The starting design is a 74-residue minibinder with two main helices, and it has no reliably predicted way of sitting on its target, an EthD domain-containing protein from Chaetothyriales.

Target sequence: MTFHVQVLYPNDEGAKFDLDYYVKTHMPLVVEKWSKYGLKGYNVTEYKPGPDGAKPKYSTSGTLIWDKPEDVQTAMGSGDDAAAIFGDIPNFSNVQPIILSGPIVDSK

Starting binder: SSEEEALRAAHLAILARAVRALIRQMERQGPPTPEKIRKARMTIRFMAQFVMPELGYFEAELEREQRRRRRQRQ

A model of the two together, with the target as the first chain:
Amino acid sequence: MTFHVQVLYPNDEGAKFDLDYYVKTHMPLVVEKWSKYGLKGYNVTEYKPGPDGAKPKYSTSGTLIWDKPEDVQTAMGSGDDAAAIFGDIPNFSNVQPIILSGPIVDSK
Amino acid sequence: SSEEEALRAAHLAILARAVRALIRQMERQGPPTPEKIRKARMTIRFMAQFVMPELGYFEAELEREQRRRRRQRQ
């Protein structure tokens, strides 16, 4: 069953997130290293202020789309490939993300 | 159960491999500074959340609550 891992980056005071680097450098690295382990693709969402102009709680999310949940475990066990991906995170974010994961139960 | 124990052990083994690979990468990039060490700790927590999502969710909620109590964040 297709599986999502959604990574949300908090937008608290002092948070910094480099969206250009994330889209142009980090996500291509993720695809390069992890496509062979069942990563099918990704989405990146930039959150905007709501109608009241309030700052969104999260600035950005990246959603990783996997063939199966077991593939996430395999990708994490990839040694140097996983290290390259996670070691790149400080280049675009100074905050620890929130991670949500689960199967896709419906789509069109 | 022994199945739950085996699964937990497998998750911990995966995390350990990822952490060791991260340490090797850092050593290749030069001597660790205090800032690099701080960022590595953040990265390790992220790795743990990726492998064991329940743990990451709980830790993030705890940190958010602590920041709210300090009145610097919601």

All structures and binding effects here are computed; nothing has been measured. Each step makes one or more swaps in the template, the best binder so far, and is judged against it.

## Step 1: Q49R/A60P

Q: Would one expect Q49R/A60P to bind less well than the template?

A: No, comparable binding is predicted. Both swaps lie in helix 2, and the binder finds no dependable placement before or after, so there are no contacts to interpret. The template stays.

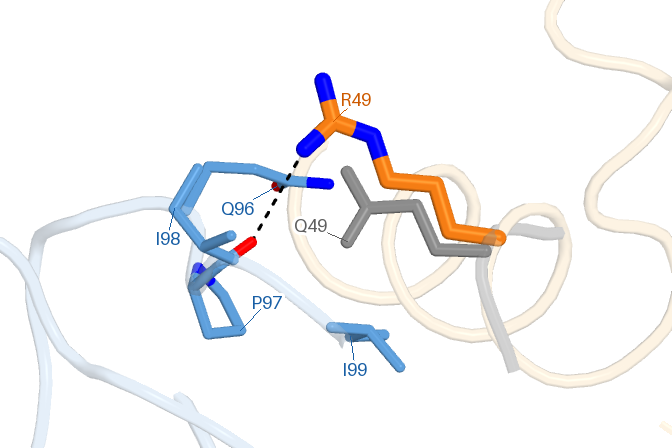
Q49R near target Gln96, Pro97 and Ile99, with the old side chain gray, the new one orange and target residues blue. Each close-up shows one of several predicted models, with close polar atoms joined by dashes; the discussion ignores those that don't recur across predictions.

## Step 2: R24M/F50Y

Q: What's the binding verdict on R24M/F50Y?

A: Unfavorable: weaker predicted binding. Helix 1 loses a positive charge and a ring on helix 2 gains a hydroxyl, but with the placement still uncertain, contacts cannot explain the decline. Neither swap is kept.

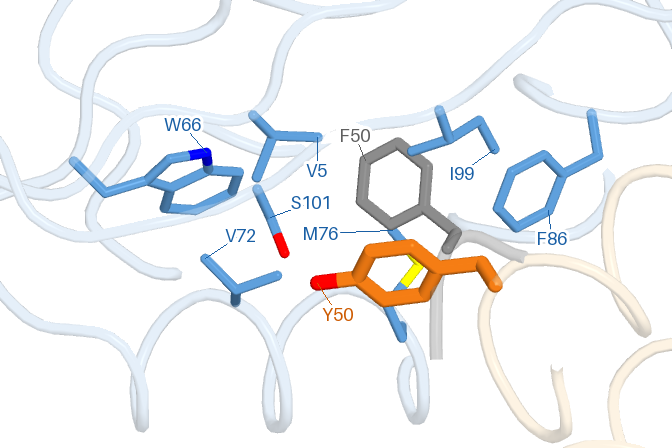
F50Y among target Val5, Val72, Met76, Phe86 and Ile99.

## Step 3: T43I/F46V

Q: Verdict on T43I/F46V?

A: Highly beneficial in the prediction, making this the new template. Helix 2 now settles onto the target, with Ile43 against target Phe86, Gly87 and Pro90, and Val46 against target Phe86, Ile89 and Pro97. A greasier residue at 43 and a smaller one at 46 plausibly fit this hydrophobic patch better, though their effects cannot be separated.

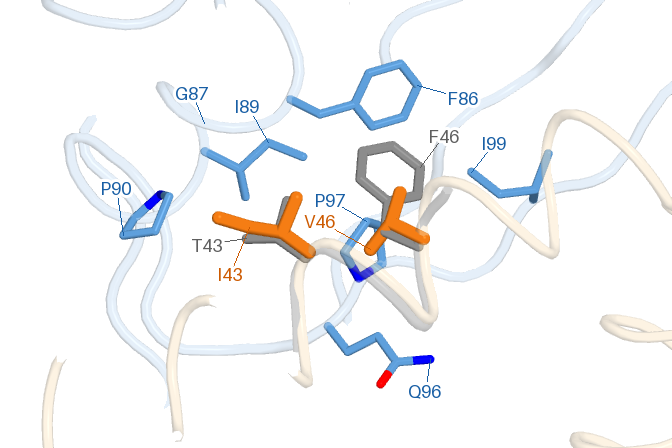
T43I/F46V beside target Phe86, Ile89, Pro90 and Pro97.

## Step 4: Q25I/V46L/M47F

Q: Is Q25I/V46L/M47F better, worse or a tie?

A: Much worse, as modelled, and the binder loses its defined position. In the template, which stays, Gln25 on helix 1 meets target Ala83, Val46 meets target Phe86, and Met47 meets target Met76 and Phe86. Extra bulk at 46 and 47 may crowd this patch.

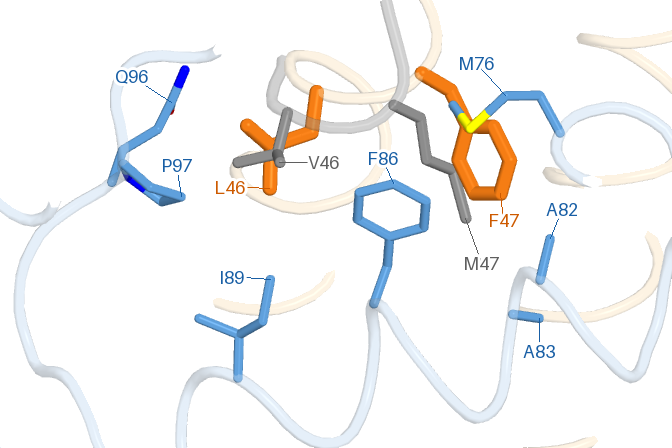
V46L/M47F near target Met76, Phe86, Ile89 and Pro97.

## Step 5: K39L/M47E/F50H

Q: Suppose K39L/M47E/F50H were introduced. What would happen to binding?

A: It is predicted to weaken sharply, so the swaps are dropped. No dependable placement survives. The template's Lys39 rests on target Pro90, while Met47 and Phe50 cover a hydrophobic surface that includes target Val5, Trp34, Met76 and Phe86. Burying charged glutamate and polar histidine there is probably costly.

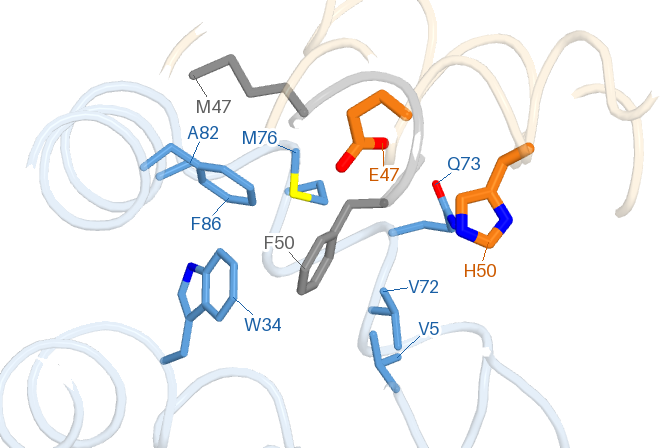
M47E/F50H laid onto the template's pose, near target Trp34, Met76 and Phe86.

## Step 6: E54I

Q: Should E54I bind less well than the template?

A: No, better binding is expected, and it becomes the template. Glu54 on helix 2 has no lasting partner, whereas Ile54 nestles against target Phe3 and Val72, apparently extending the hydrophobic interface. Binder Tyr57 also gains target Phe3, Pro69 and Pro103, although Gln49 loses a hydrogen bond to the target's Ile99 backbone.

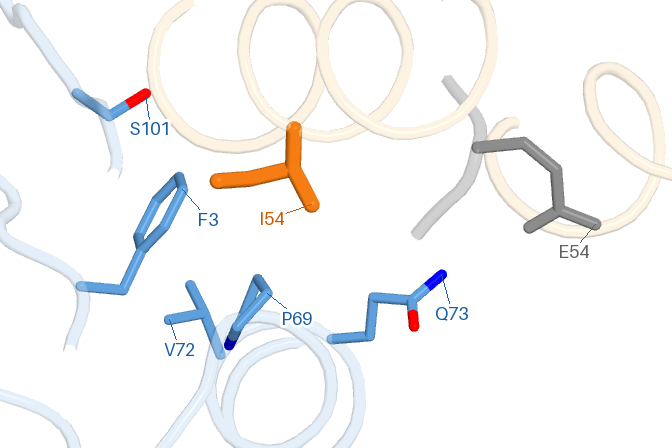
E54I near target Phe3 and Val72, with the old binder laid onto the new pose.

## Step 7: Q25A/I54E

Q: What's the binding verdict on Q25A/I54E?

A: Unfavorable: computed binding weakens, and the template stands. Ala25 gives up glutamine's contact with target Ala83 and its hydrogen bond to the target's Asp80 backbone. Glu54 lets go of target Phe3 and Val72, and step 6 suggests that this reversal accounts for at least part of the loss.

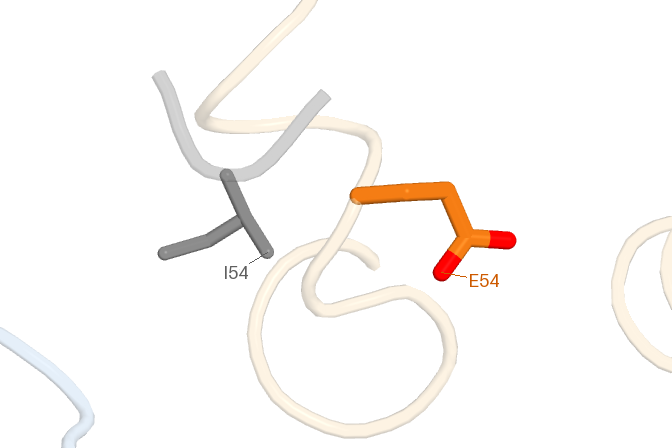
I54E, with the old binder laid onto the new pose and no target residue close enough to draw.

## Step 8: R45T/V46W/F50M

Q: Verdict on R45T/V46W/F50M?

A: Detrimental to predicted binding, and not kept. Thr45 loses arginine's hydrogen bond to target Gln96. Met50 keeps target Trp34, Met76 and Phe86 but misses Val5, Leu64, Val72 and Ile99, suggesting a less well filled pocket. Trp46 touches more of the target than valine does, without rescuing the combination.

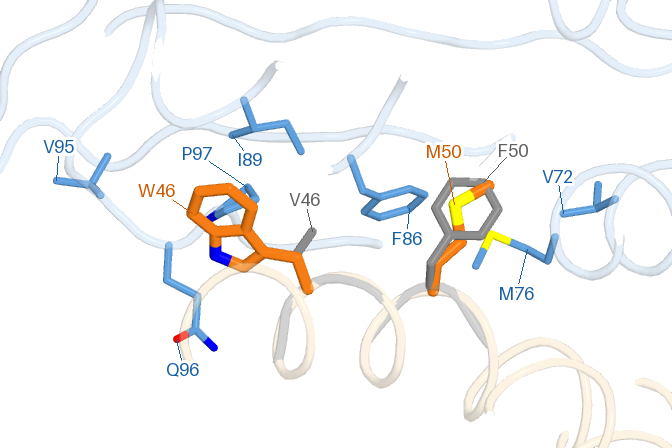
V46W/F50M near target Met76, Phe86, Ile89 and Gln96.

## Step 9: A10E/V46T

Q: Better, worse or tie for A10E/V46T?

A: Better, by prediction, and both swaps join the template. Thr46, similar in shape to valine, keeps target Phe86, Ile89 and Pro97. Glu10 on helix 1 just grazes target Gln73, where alanine has no lasting contact. These small differences do not explain the gain.

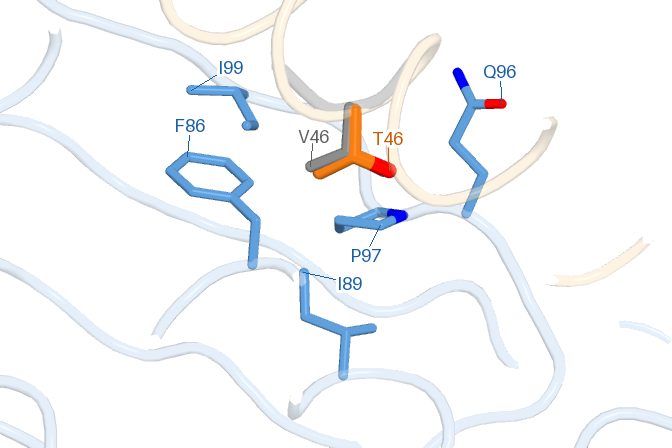
V46T beside target Phe86, Ile89, Gln96 and Pro97.

## Step 10: A21V/M47L/Q49F

Q: Suppose the binder carried A21V/M47L/Q49F. How would it fare?

A: Binding would be expected to fall steeply, so the template stays. On helix 1, Val21 adds target Ala83 to alanine's contact with target Gly79, while binder Gln25 loses its partners, a possible sign of crowding. Leu47 loses target Met76, and Phe49 loses target Ile99. Any of these could contribute.

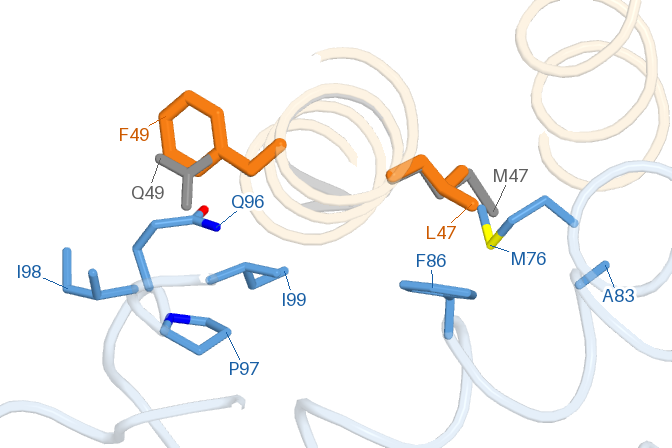
M47L/Q49F near target Met76, Phe86, Gln96 and Ile99.

## Step 11: H11N/A21Y

Q: Would one anticipate weaker binding from H11N/A21Y?

A: Yes, far weaker binding is predicted, and the pair is discarded. Asn11 on helix 1 preserves histidine's hydrogen bond to target Gln73. Tyr21 leaves target Gly79 for Asp80 and Ala83, even hydrogen-bonding to the aspartate, but binder Gln25 loses those same partners. The ring may be too large for this close approach.

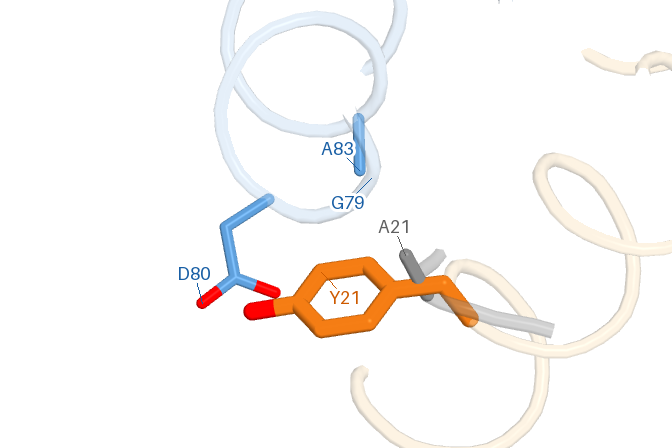
A21Y beside target Gly79, Asp80 and Ala83.

## Step 12: I54L/Y57L

Q: What's the binding verdict on I54L/Y57L?

A: Unfavorable: modelled binding is weaker, and the template holds. Leu54 retains target Phe3 and Val72 and adds Gln73, while Leu57 retains target Phe3 and Pro69 but loses Pro103. Tyrosine's broad ring may cover this area better, though the altered branching at 54 could also matter.

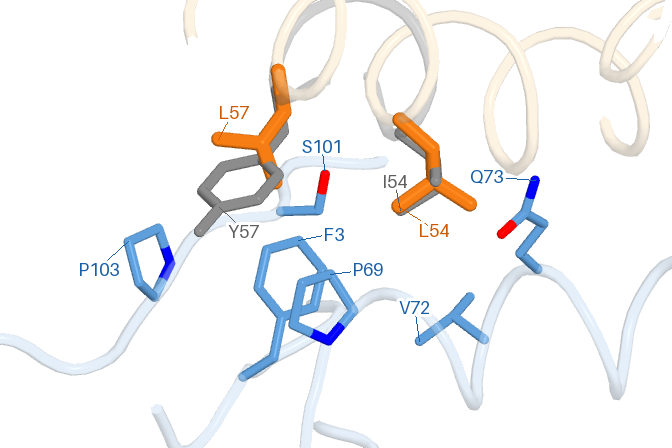
I54L/Y57L near target Phe3, Pro69, Val72 and Pro103.

## Step 13: R24K/M42Q

Q: Verdict on R24K/M42Q?

A: Neutral in the prediction, leaving the template unchanged. Lys24 loses arginine's salt bridge to target Asp80. On helix 2, Met42 lies against target Ile89, Pro90 and Gln96, whereas Gln42 only brushes the last. A new hydrogen bond from binder Thr46 to target Gln96 may compensate, or the lost contacts may be worth little.

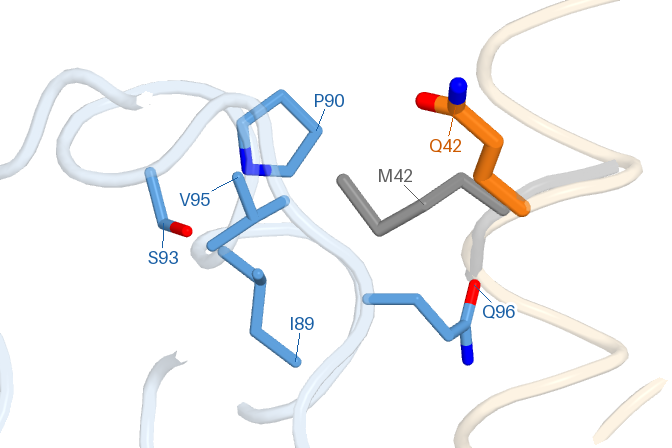
M42Q near target Ile89, Pro90 and Gln96.

## Step 14: A21T/V51L

Q: Does A21T/V51L come out better, worse or tied?

A: Worse, as computed, so neither swap stays. Leu51 on helix 2 touches target Met76 just as valine does. Thr21 reaches beyond target Gly79 to Asp80 and Ala83, and binder Arg17 and Gln25 lose their hydrogen bonds to the target backbone. Bulk at 21 is again a plausible cause.

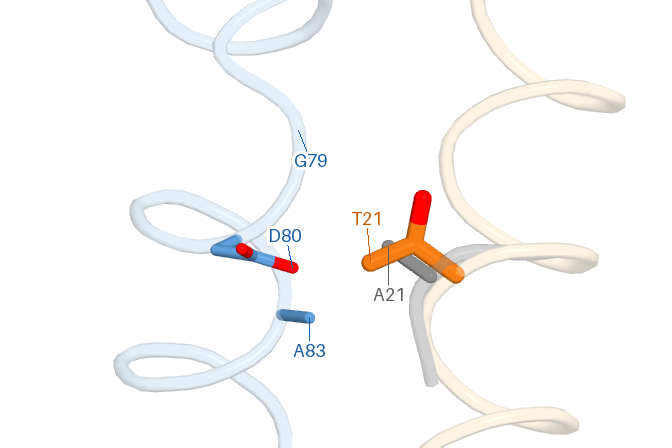
A21T beside target Gly79, Asp80 and Ala83.

## Step 15: Q49E/I54F

Q: Suppose Q49E/I54F were introduced. What would binding do?

A: It is predicted to weaken, and the template remains. Glu49 only skims target Gln96 and Ile99, where glutamine sits closely. Phe54 keeps isoleucine's partners and adds target Val5, Pro69 and Ser101. Either the new charge or the larger ring could be responsible; extra contacts do not guarantee a better fit.

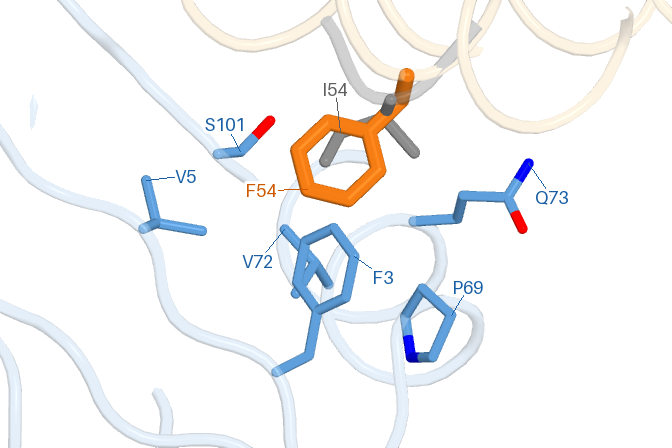
I54F among target Phe3, Val5, Pro69, Val72 and Ser101.

## Step 16: F58P

Q: Would one expect F58P to bind less well than the template?

A: Yes, much weaker binding is expected, and the swap is rejected. Phe58 lies against target Pro69, Glu70 and Gln73, and proline holds none of them. Binder Tyr57 also loses target Phe3. Besides removing the ring, proline lacks a backbone amide hydrogen and may distort helix 2.

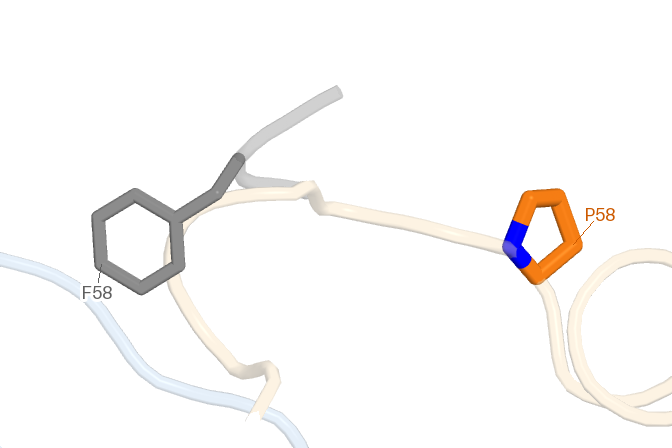
F58P, with the old binder laid onto the new pose and no target residue within drawing range.

## Step 17: A21G/M42F/Q49R

Q: What's the binding verdict on A21G/M42F/Q49R?

A: Favorable: stronger predicted binding, and a new template. Phe42 keeps methionine's partners, adds target Asn94 and Val95, and makes a backbone hydrogen bond to target Gln96. Arg49 trades contact with target Gln96 and Ile99 for a hydrogen bond to the target's Pro97 backbone. Gly21 lightly brushes target Gly79, Asp80 and Ala83. No swap can be credited alone. Binder Gln25 loses its hydrogen bond here too, so that bond seems dispensable.

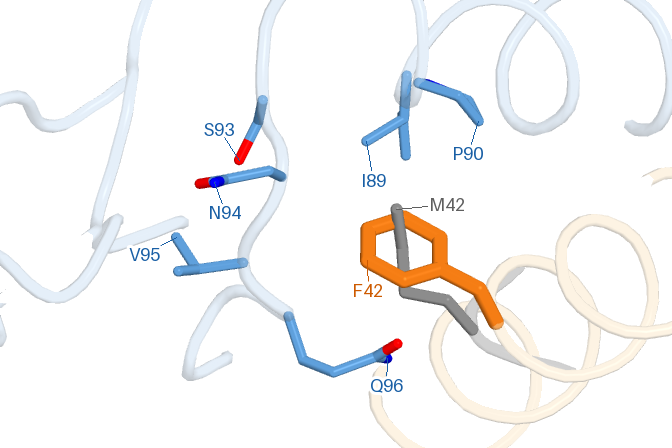
M42F beside target Ile89, Pro90, Asn94, Val95 and Gln96.

## Step 18: G21I/L22H

Q: Verdict on G21I/L22H?

A: Severely detrimental, as modelled, and not kept. Ile21 presses on target Gly79, while His22 loses leucine's faint touch on target Ala83. Binder Ile14 and Arg17 no longer pack against target Gly77, and Arg24 loses its salt bridge to target Asp80. Isoleucine may be wedging helix 1 away, though histidine could share the blame.

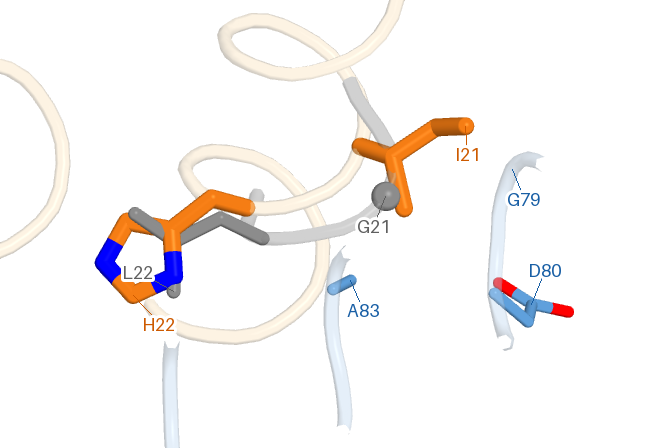
G21I/L22H near target Gly79, Asp80 and Ala83.

## What this target wants

The best design is the template from step 17, predicted to bind far better than the start and with a well-defined interface. It carries A10E/A21G/M42F/T43I/F46T/Q49R/E54I.

Final binder: SSEEEALRAEHLAILARAVRGLIRQMERQGPPTPEKIRKARFIIRTMARFVMPILGYFEAELEREQRRRRRQRQ

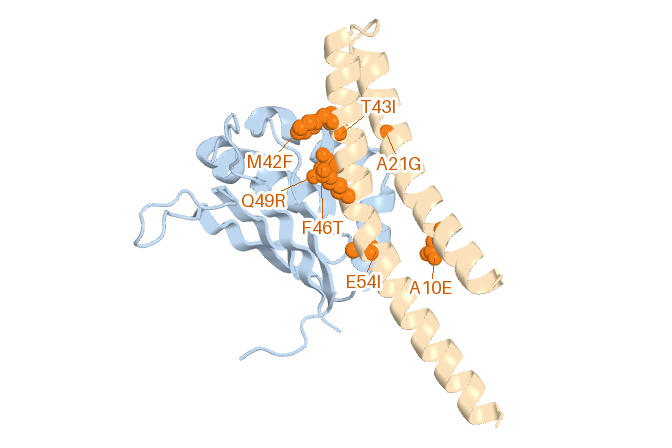
The final complex, with the target pale blue, the binder pale orange and side chains changed from the start as orange spheres.

The predictions favor a largely hydrophobic face on binder helix 2. At its center, Phe50 reaches target Val5, Trp34, Val72, Met76, Phe86 and Ile99, supported by binder Met47 and Val51. At one end, binder Phe42, Ile43 and a compact, branched threonine or valine at 46 cover the area around target Phe86, Pro90 and Pro97. At the other, binder Ile54 and the aromatic Tyr57 and Phe58 cover target Phe3, Pro69 and their neighbors. Only Ile54 is shown to help as a single swap.

Polar contacts line the edges: binder His11, Arg17, Thr46 and Arg49 hydrogen-bond to target Gln73, Gly77, Gln96 and Pro97, respectively. The salt bridge from binder Arg24 appears less essential. Where helix 1 passes target Gly79, the predictions favor glycine or alanine at 21.

They disfavor proline at binder position 58 and glutamate at 54. On the less certain evidence of combined swaps, they also argue against larger residues at 21, bulk at 46, and replacing Met47 or Phe50.